# Side-chain requirements of a minibinder for a Lutibacter caspase family protein

The target is a caspase family protein from Lutibacter sp.

Target sequence: MEKLNNAYALLIGVKDDKLDTLIDAKGIYDMLVDENLSAYHPDNIIFLSGEETTRKHILEAFDKLQQMTNEESSVFLYYTGHGGYGLGEYFIQPYGIVASPVEAVKNSWVSASELKEKLMYFPEIG

Starting binder: MELRDRIFRIGGFRIFQFSVTVPLDDDDLFVDYTAFLVLKRPDDPPLFDLLYAFARRRFRRQVEELEEEEEEEEE

Predicted starting complex, target first:
């Protein structure tokens, strides 16, 4: 199978002491680049793992992915890590966040509202 | 622990979420372990089924390991 020219992905495995997020994200990556399966171009995949999975890098990766794609692009996103519900909405927890008051979670974690905003900027067919 | 699977849409994306809630001492914040598969315009629907099955299998395995660790700590 020839590699796909217009298929892009962002894979995020947030570093954690208990969760094997790297193993999981790597498994997805291997399936995407396997020429007998998806045959994604490795250059079209943004892979965040380890200590790079900070709030800043996660948000920038969504922006980079959006800039690489168009309305005809296939886009695949995978996240694994911690999240939580508080203060009236859902959040995902980036790497490097120290314990803080519940109200500080809104400013340090990545909220569902922020994720929705990032996804809404991707171009659509129709 | 409560295991949940959710499917919903944001814009042109379909989101498949697996999650399990881990209780905390703070009643205002619930922490979970979660995984998201998010898809806009699938290239190959049979491949998505394979990715989904892998992700779901790994998620359930991680949940089992977390439950085993909790039982050991409670001894």
């Amino acid at each position: 199978m020839e590699k796909l020219n217009n298929a892009y992905a962002l894979l995020i495995g947030v570093k954690d002491d208990k969760l094997d997020t790297l193993i999981d994200a790597k498994g997805i990556y291997d399936m995407l680049v396997d020429e007998n399966l998806s045959a994604y171009h490795p250059d079209n995949i943004i892979f965040l793992s380890g200590e790079e999975t900070t709030r800043k890098h996660i948000l920038e990766a969504f922006d980079k992915l959006q800039q690489m794609t168009n309305e005809e692009s296939s886009v695949f996103l995978y996240y694994t890590g911690h999240g939580g519900y508080g203060l009236g909405e859902y959040f995902i927890q980036p790497y490097g966040i120290v314990a803080s008051p519940v109200e500080a979670v809104k400013n340090s974690w990545v909220s569902a509202s922020e994720l929705k905003e990032k996804l809404m900027y991707f171009p659509e067919i129709g | 622990m409560e295991l949940r699977d959710r499917i919903f849409r944001i814009g042109g994306f379909r989101i498949f979420q697996f999650s399990v809630t881990v209780p905390l001492d703070d009643d205002d914040l619930f922490v979970d372990y979660t995984a998201f598969l998010v898809l806009k315009r699938p290239d190959d629907p049979p491949l998505f089924d394979l990715l989904y099955a892998f992700a779901r299998r790994r998620f359930r395995r991680q949940v089992e390991e977390l439950e085993e660790e909790e039982e050991e700590e409670e001894e």

All structures and effects on binding described here are computed predictions, not measurements.

## The third strand and the helix

Round 1 changes Y to N at position 33, in the binder's third strand, and R to K at position 41, in the following loop. The mutations leave the predicted stability of the complex essentially unchanged. N33 stays against target L19 and trades a hydrogen bond to target D24 for one to H82. K41 loses the bonds to target E72 and S74, which therefore seem dispensable. The starting design remains the parent.

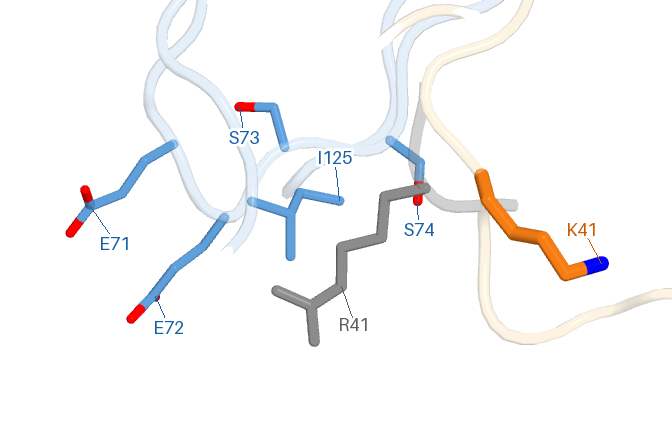
R to K at position 41, with the old side chain in gray, the new one in orange and target residues, including E72, S74 and I125, in blue. Here and below, any dashes link polar atoms that lie close in one sampled model; the description keeps to bonds found in a majority of the models.

Round 2 changes I to E at position 15, in the second strand, and L to K at position 51, in the helix. The predicted interaction is severely undermined, and the binder cannot be placed reliably. In the parent, I15 only grazes target L119, whereas L51 nestles among target I28, M31, L32 and F76. Burying a charge in that hydrophobic patch is a likely cause, although neither mutation is tested alone.

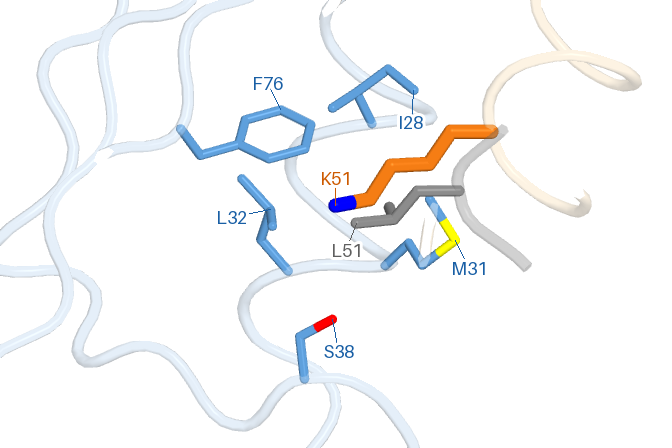
L to K at position 51, with target I28, M31, L32 and F76.

Round 3 evaluates L to F at position 29, in a loop, and K to R at position 40, in the third strand. This binder is predicted to bind about as strongly as the parent. F29 spreads beyond target V105 to residues including Y85, F91 and W109, and R40 adds hydrogen bonds to the target backbone at N70 and P123. The broader contact brings no evident benefit, and the pair is set aside.

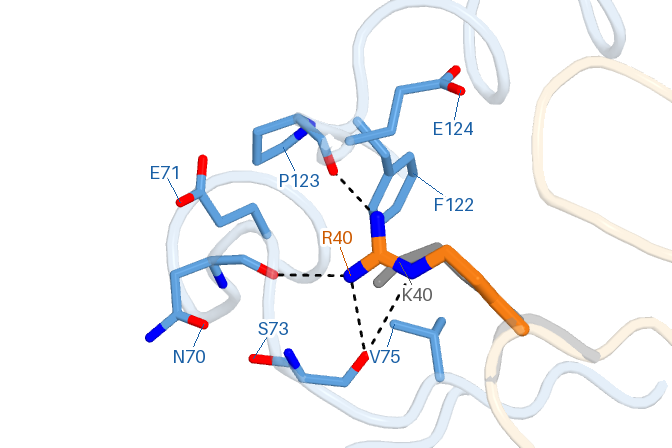
K to R at position 40, with target N70, S73, V75 and P123.

In round 4, the modelled effect of T to Y at position 34, in the third strand, and L to I at position 50, in the helix, is neutral. Y34 gives up target Y79 and the backbone pairing with G81 to lie against L19 and H82. Either residue at position 50 only skims target M31 and L37. New contacts from binder P45 and P46 may offset the losses.

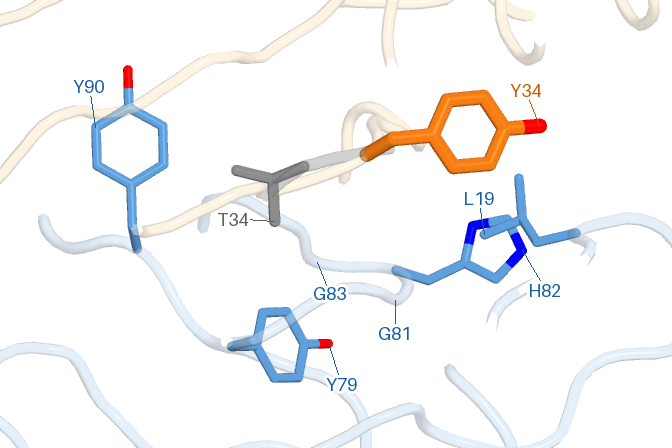
T to Y at position 34, with target L19, Y79, G81 and H82.

## Around target D20 and D24

Round 5 makes two helix mutations, A to V at position 55 and R to P at position 58, which destabilize the predicted complex. V55 fits more closely against target I28 and Y78, but P58 cannot keep the arginine's salt bridge to target D24. Proline also lacks the amide hydrogen that a helix needs, so lost charge pairing and a strained helix are both plausible explanations.

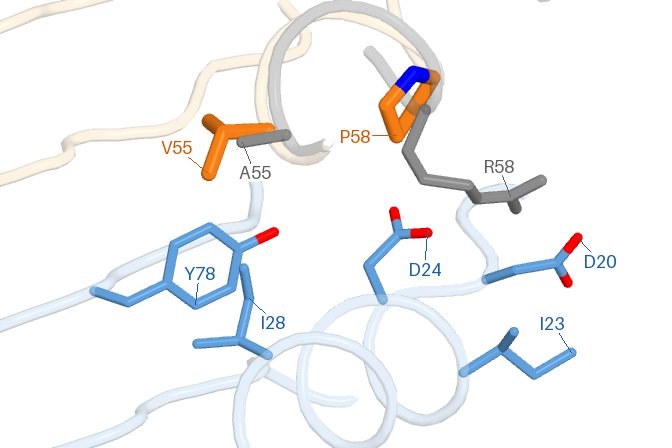
R to P at position 58 and A to V at position 55, with target D24, I28 and Y78.

Round 6 changes D to V at position 32, in the third strand, and Q to N at position 62, in the helix. The computed interaction is largely undisturbed. V32 retains a backbone hydrogen bond to target H82 but loses G83 and Y90, while N62 keeps target L19 and D24 and releases D20. A new salt bridge from binder R58 to target D20 may compensate.

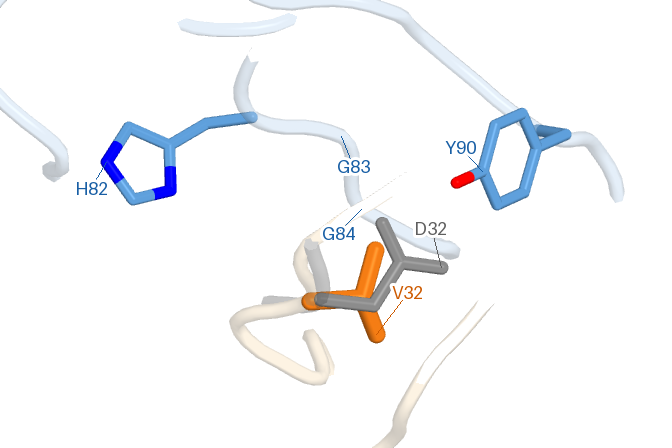
D to V at position 32, with target H82, G83 and Y90.

Round 7 evaluates L to I at position 39, in the third strand, and Q to R at position 62. Predicted binding is comparable to the parent's. I39 settles against target F76, R62 forms a salt bridge with target D24, and binder E65 no longer lies near the like charge of target D20. These changes look helpful, so the contacts do not explain the lack of improvement.

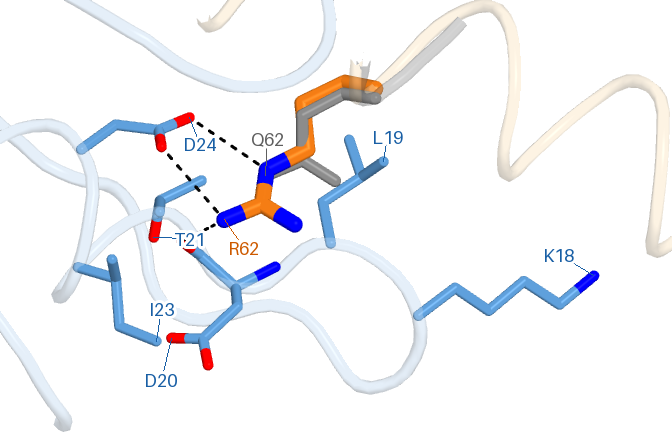
Q to R at position 62, with target D20 and D24.

## Along the paired strands

In round 8, the predicted effect of A to V at position 35 and V to A at position 38, both in the third strand, is favorable. V35 reaches target Y78 as well as T80, while the smaller A38 preserves both contact and backbone pairing with target L77. Nearby, binder L39 gains target F76 and binder L37 leaves target Y78. Redistributing bulk may seat the strand better, though the credit cannot be divided. This design becomes the parent.

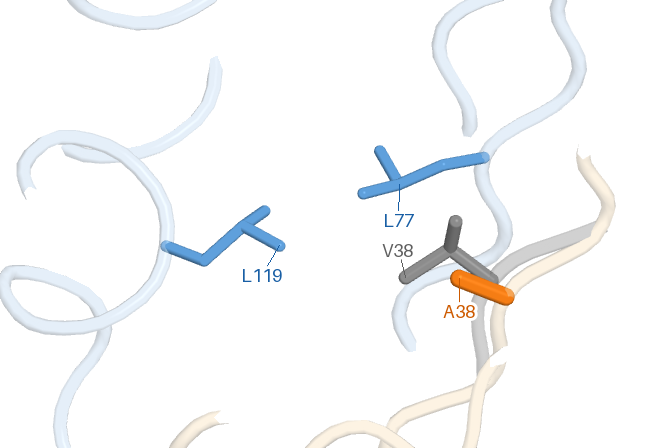
V to A at position 38, with target L77 and L119.

Round 9 combines K to R at position 40 with F to Y at position 54, in the helix, and leaves the modelled complex about as stable as before. K40 in this parent already bonds to the target backbone at N70, E71, S73 and P123. R40 drops N70 but leans on target E71 and F122. Y54 covers target G27, I28 and M31 as phenylalanine does, so its hydroxyl appears to add little.

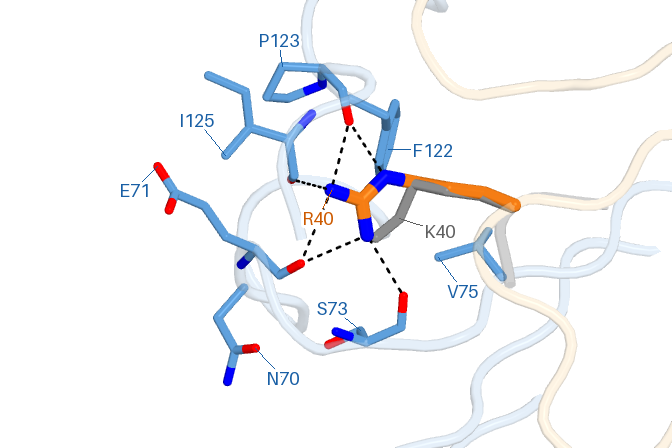
K to R at position 40, with target E71, S73, F122 and P123.

Round 10 changes V to W at position 31 and T to V at position 34, both in the third strand. The interaction is predicted to be undisturbed. W31 turns a marginal contact with target H82 into close packing and a hydrogen bond. V34 keeps the pairing with target G81 and shifts from Y79 to Y90. Binder F30 loses its backbone bond to target Y85, perhaps cancelling any gain.

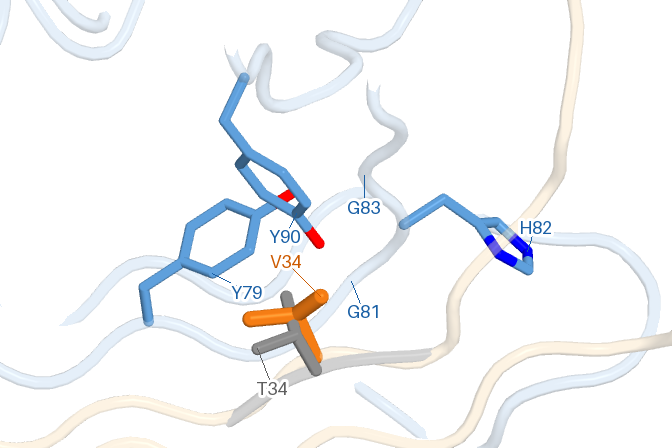
T to V at position 34, with target Y79, G81 and Y90.

## Aromatic side chains across the interface

Round 11 evaluates F to A at position 54 and E to Y at position 69, both in the helix. This binder is expected to bind about as well as the parent. A54 keeps target M31 but loses G27 and I28, while Y69 rests against target K18, which the glutamate hardly reaches. Either the ring at position 54 is dispensable or the new tyrosine makes up for it.

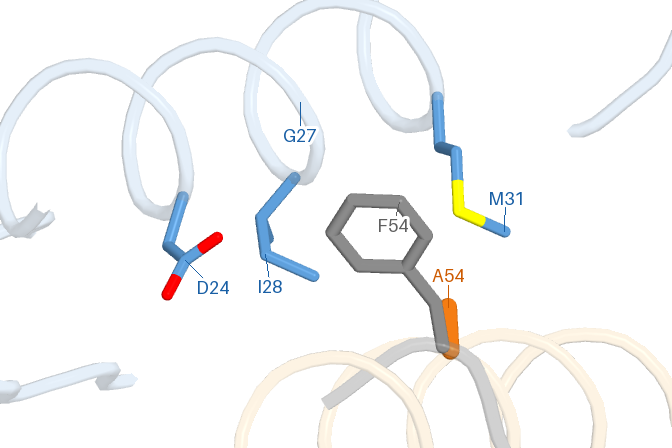
F to A at position 54, with target G27, I28 and M31.

In round 12, the computed effect of V to W at position 31 and D to S at position 44, in a loop, is neutral. W31 again lies on target H82, now with a hydrogen bond to target Q93, and position 44 has no lasting contact before or after. In neither pairing does the tryptophan earn a place in the parent.

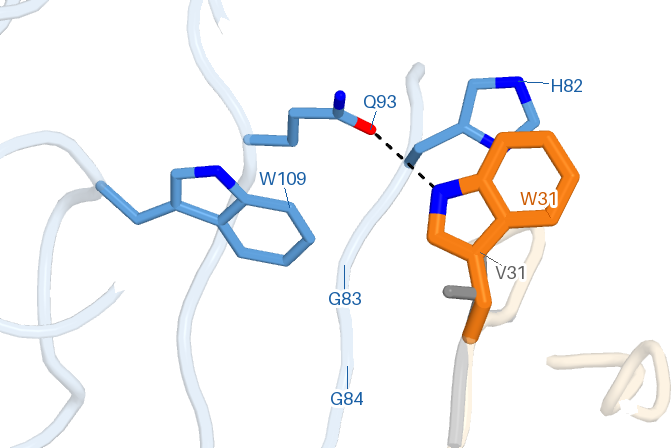
V to W at position 31, with target H82 and Q93.

Round 13 changes F to I at position 13, in the second strand, and T to F at position 34, greatly destabilizing the predicted complex. F13 fills a hydrophobic site formed by target V75, L77, L119 and F122, of which I13 reaches only L119. F34 keeps the pairing with target G81 and touches Y79, Y90 and I92, although binder D32 loses hydrogen bonds nearby. Since position 34 tolerates tyrosine and valine, removal of the F13 ring is the likelier cause, though it is not isolated.

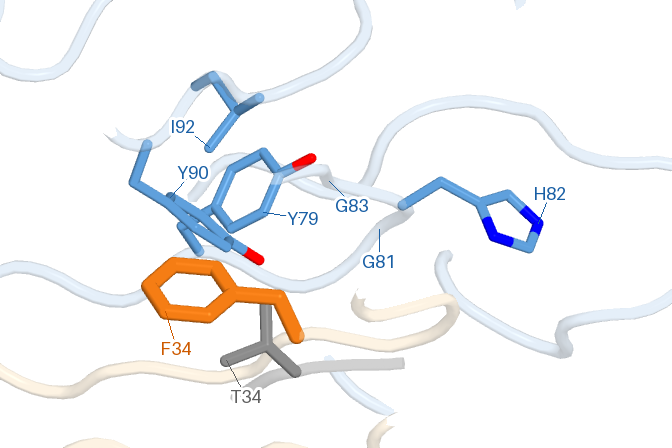
T to F at position 34, with target Y79, G81, Y90 and I92.

## The sheet and its flanking loops

Round 14 changes V to L at position 22, in a loop, and K to R at position 40. With these mutations, the predicted interaction is reinforced. L22 just brushes target H82, where valine has no steady contact. R40 keeps all the lysine's hydrogen-bond partners while lying against target E71 and F122, and binder G12 switches its backbone bond from target E124 to F122. Because R40 brings no gain with other partners in rounds 3 and 9, it cannot take sole credit. Both mutations pass into the new parent.

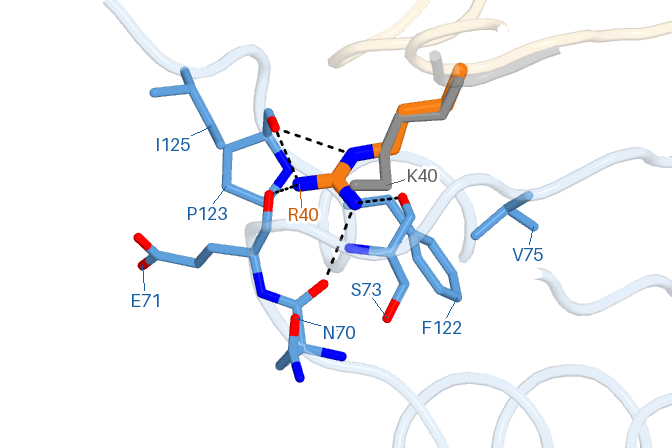
K to R at position 40, with target N70, E71, S73, F122 and P123.

Round 15 evaluates Y to F at position 33 and L to G at position 39. This binder is predicted to bind more weakly than the parent. F33 meets target L19 just as tyrosine does, but G39 loses target F76 and scarcely reaches V75. Glycine removes a hydrophobic contact and tends to loosen strands, which makes it the more probable cause.

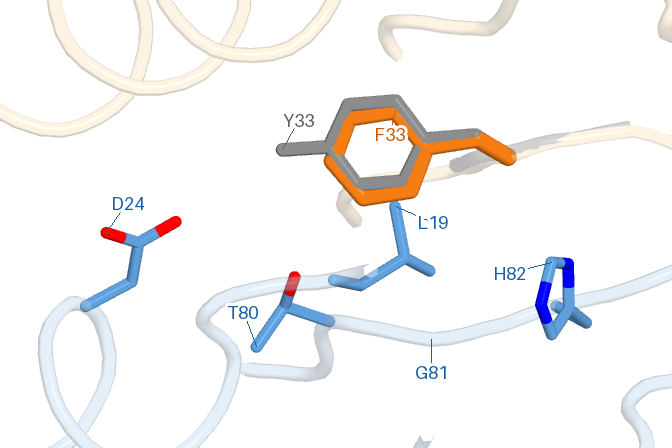
Y to F at position 33, with target L19, D24 and H82.

In round 16, the predicted effect of F to L at position 30, in the third strand, and L to E at position 50 is neutral. Position 30 bonds to target Y85 through its backbone, which leucine does equally well. E50 remains at the fringe of target M31 and L37, probably exposed enough to carry a charge.

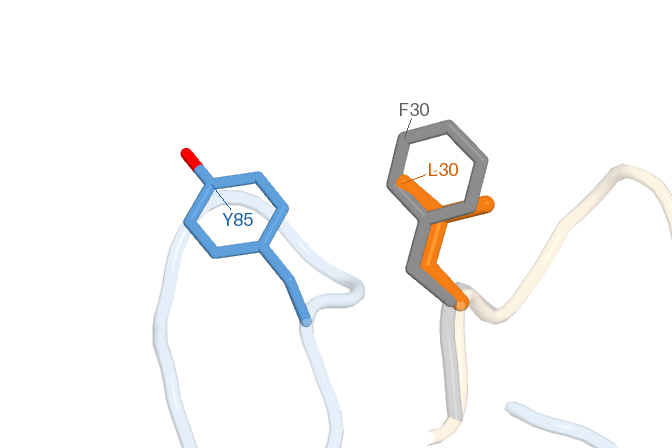
F to L at position 30, with target Y85.

Round 17 pairs F to L at position 30 with P to E at position 42, in a loop, and leaves the computed stability of the complex little changed. The backbone bond to target Y85 again survives, and neither residue at position 42 engages the target steadily. The parent is retained.

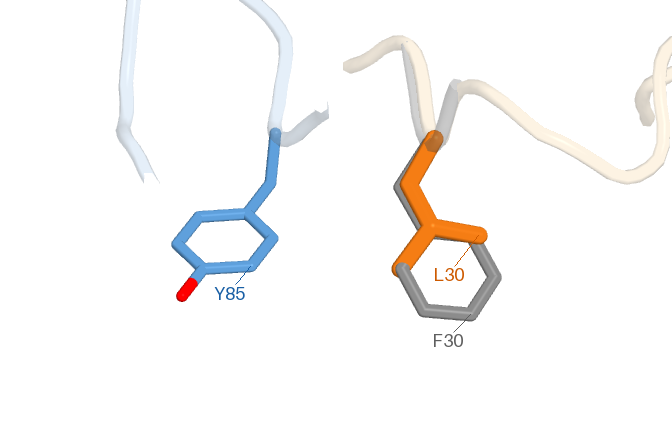
F to L at position 30, shown beside target Y85.

Round 18 changes I to V at position 10, in the first strand, and D to V at position 32. The modelled interaction is undermined. V10 still touches target K116, L119 and M120, though with a smaller side chain. V32 again loses target G83 and Y90, and binder G12 loses its bond to target F122. Since V32 is tolerated in round 6, the cost may come from V10, or from losing D32 without the extra salt bridge seen there.

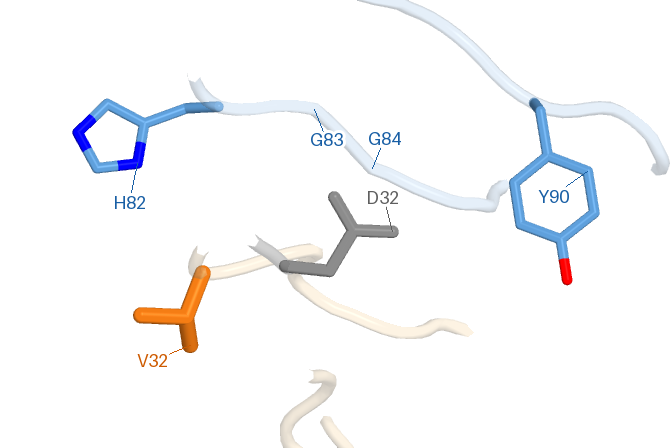
D to V at position 32, with target H82, G83, G84 and Y90.

## The interface as a whole

The best design is the parent established in round 14. It carries V to L at position 22, A to V at position 35, V to A at position 38 and K to R at position 40. It is predicted to bind far better than the starting design, through a confidently modelled interface.

Final binder: MELRDRIFRIGGFRIFQFSVTLPLDDDDLFVDYTVFLALRRPDDPPLFDLLYAFARRRFRRQVEELEEEEEEEEE

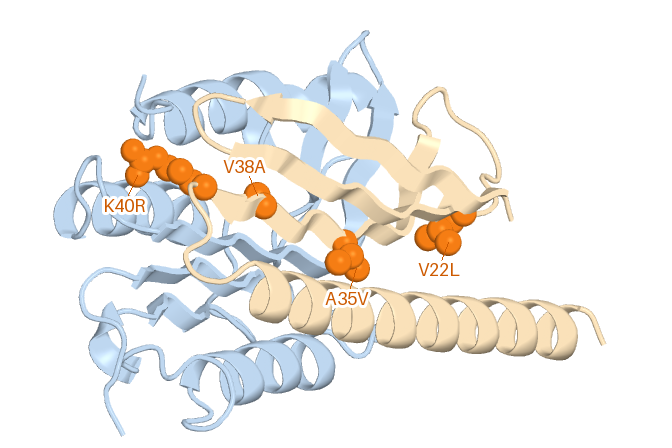
The final complex, with the target in pale blue, the binder in pale orange and side chains that differ from the start as orange spheres.

The predictions favor a binder whose third strand pairs with the target backbone from V75 to Y85. Along that strand they prefer valine at position 35 together with alanine at 38, and a branched hydrophobic residue at 39 against target F76. Position 40 suits a long, basic side chain that reaches the target's loop backbones, with arginine favored when leucine occupies position 22.

Other preferences are inferred from paired mutations: an aromatic ring at binder position 13 for the site around target L119 and F122, leucine at 51 for the patch around target I28 and M31, and arginine at 58 opposite target D24. Keeping binder I10 and D32 is the cautious choice, whereas positions 30, 31, 42, 44 and 50 accept the substitutions tried. The predictions argue against a charge in the hydrophobic contacts, a smaller residue at position 13, proline within the helix and glycine in the paired strand. Extra contacts from large aromatic residues at positions 29 and 31 bring no predicted gain in the combinations tested.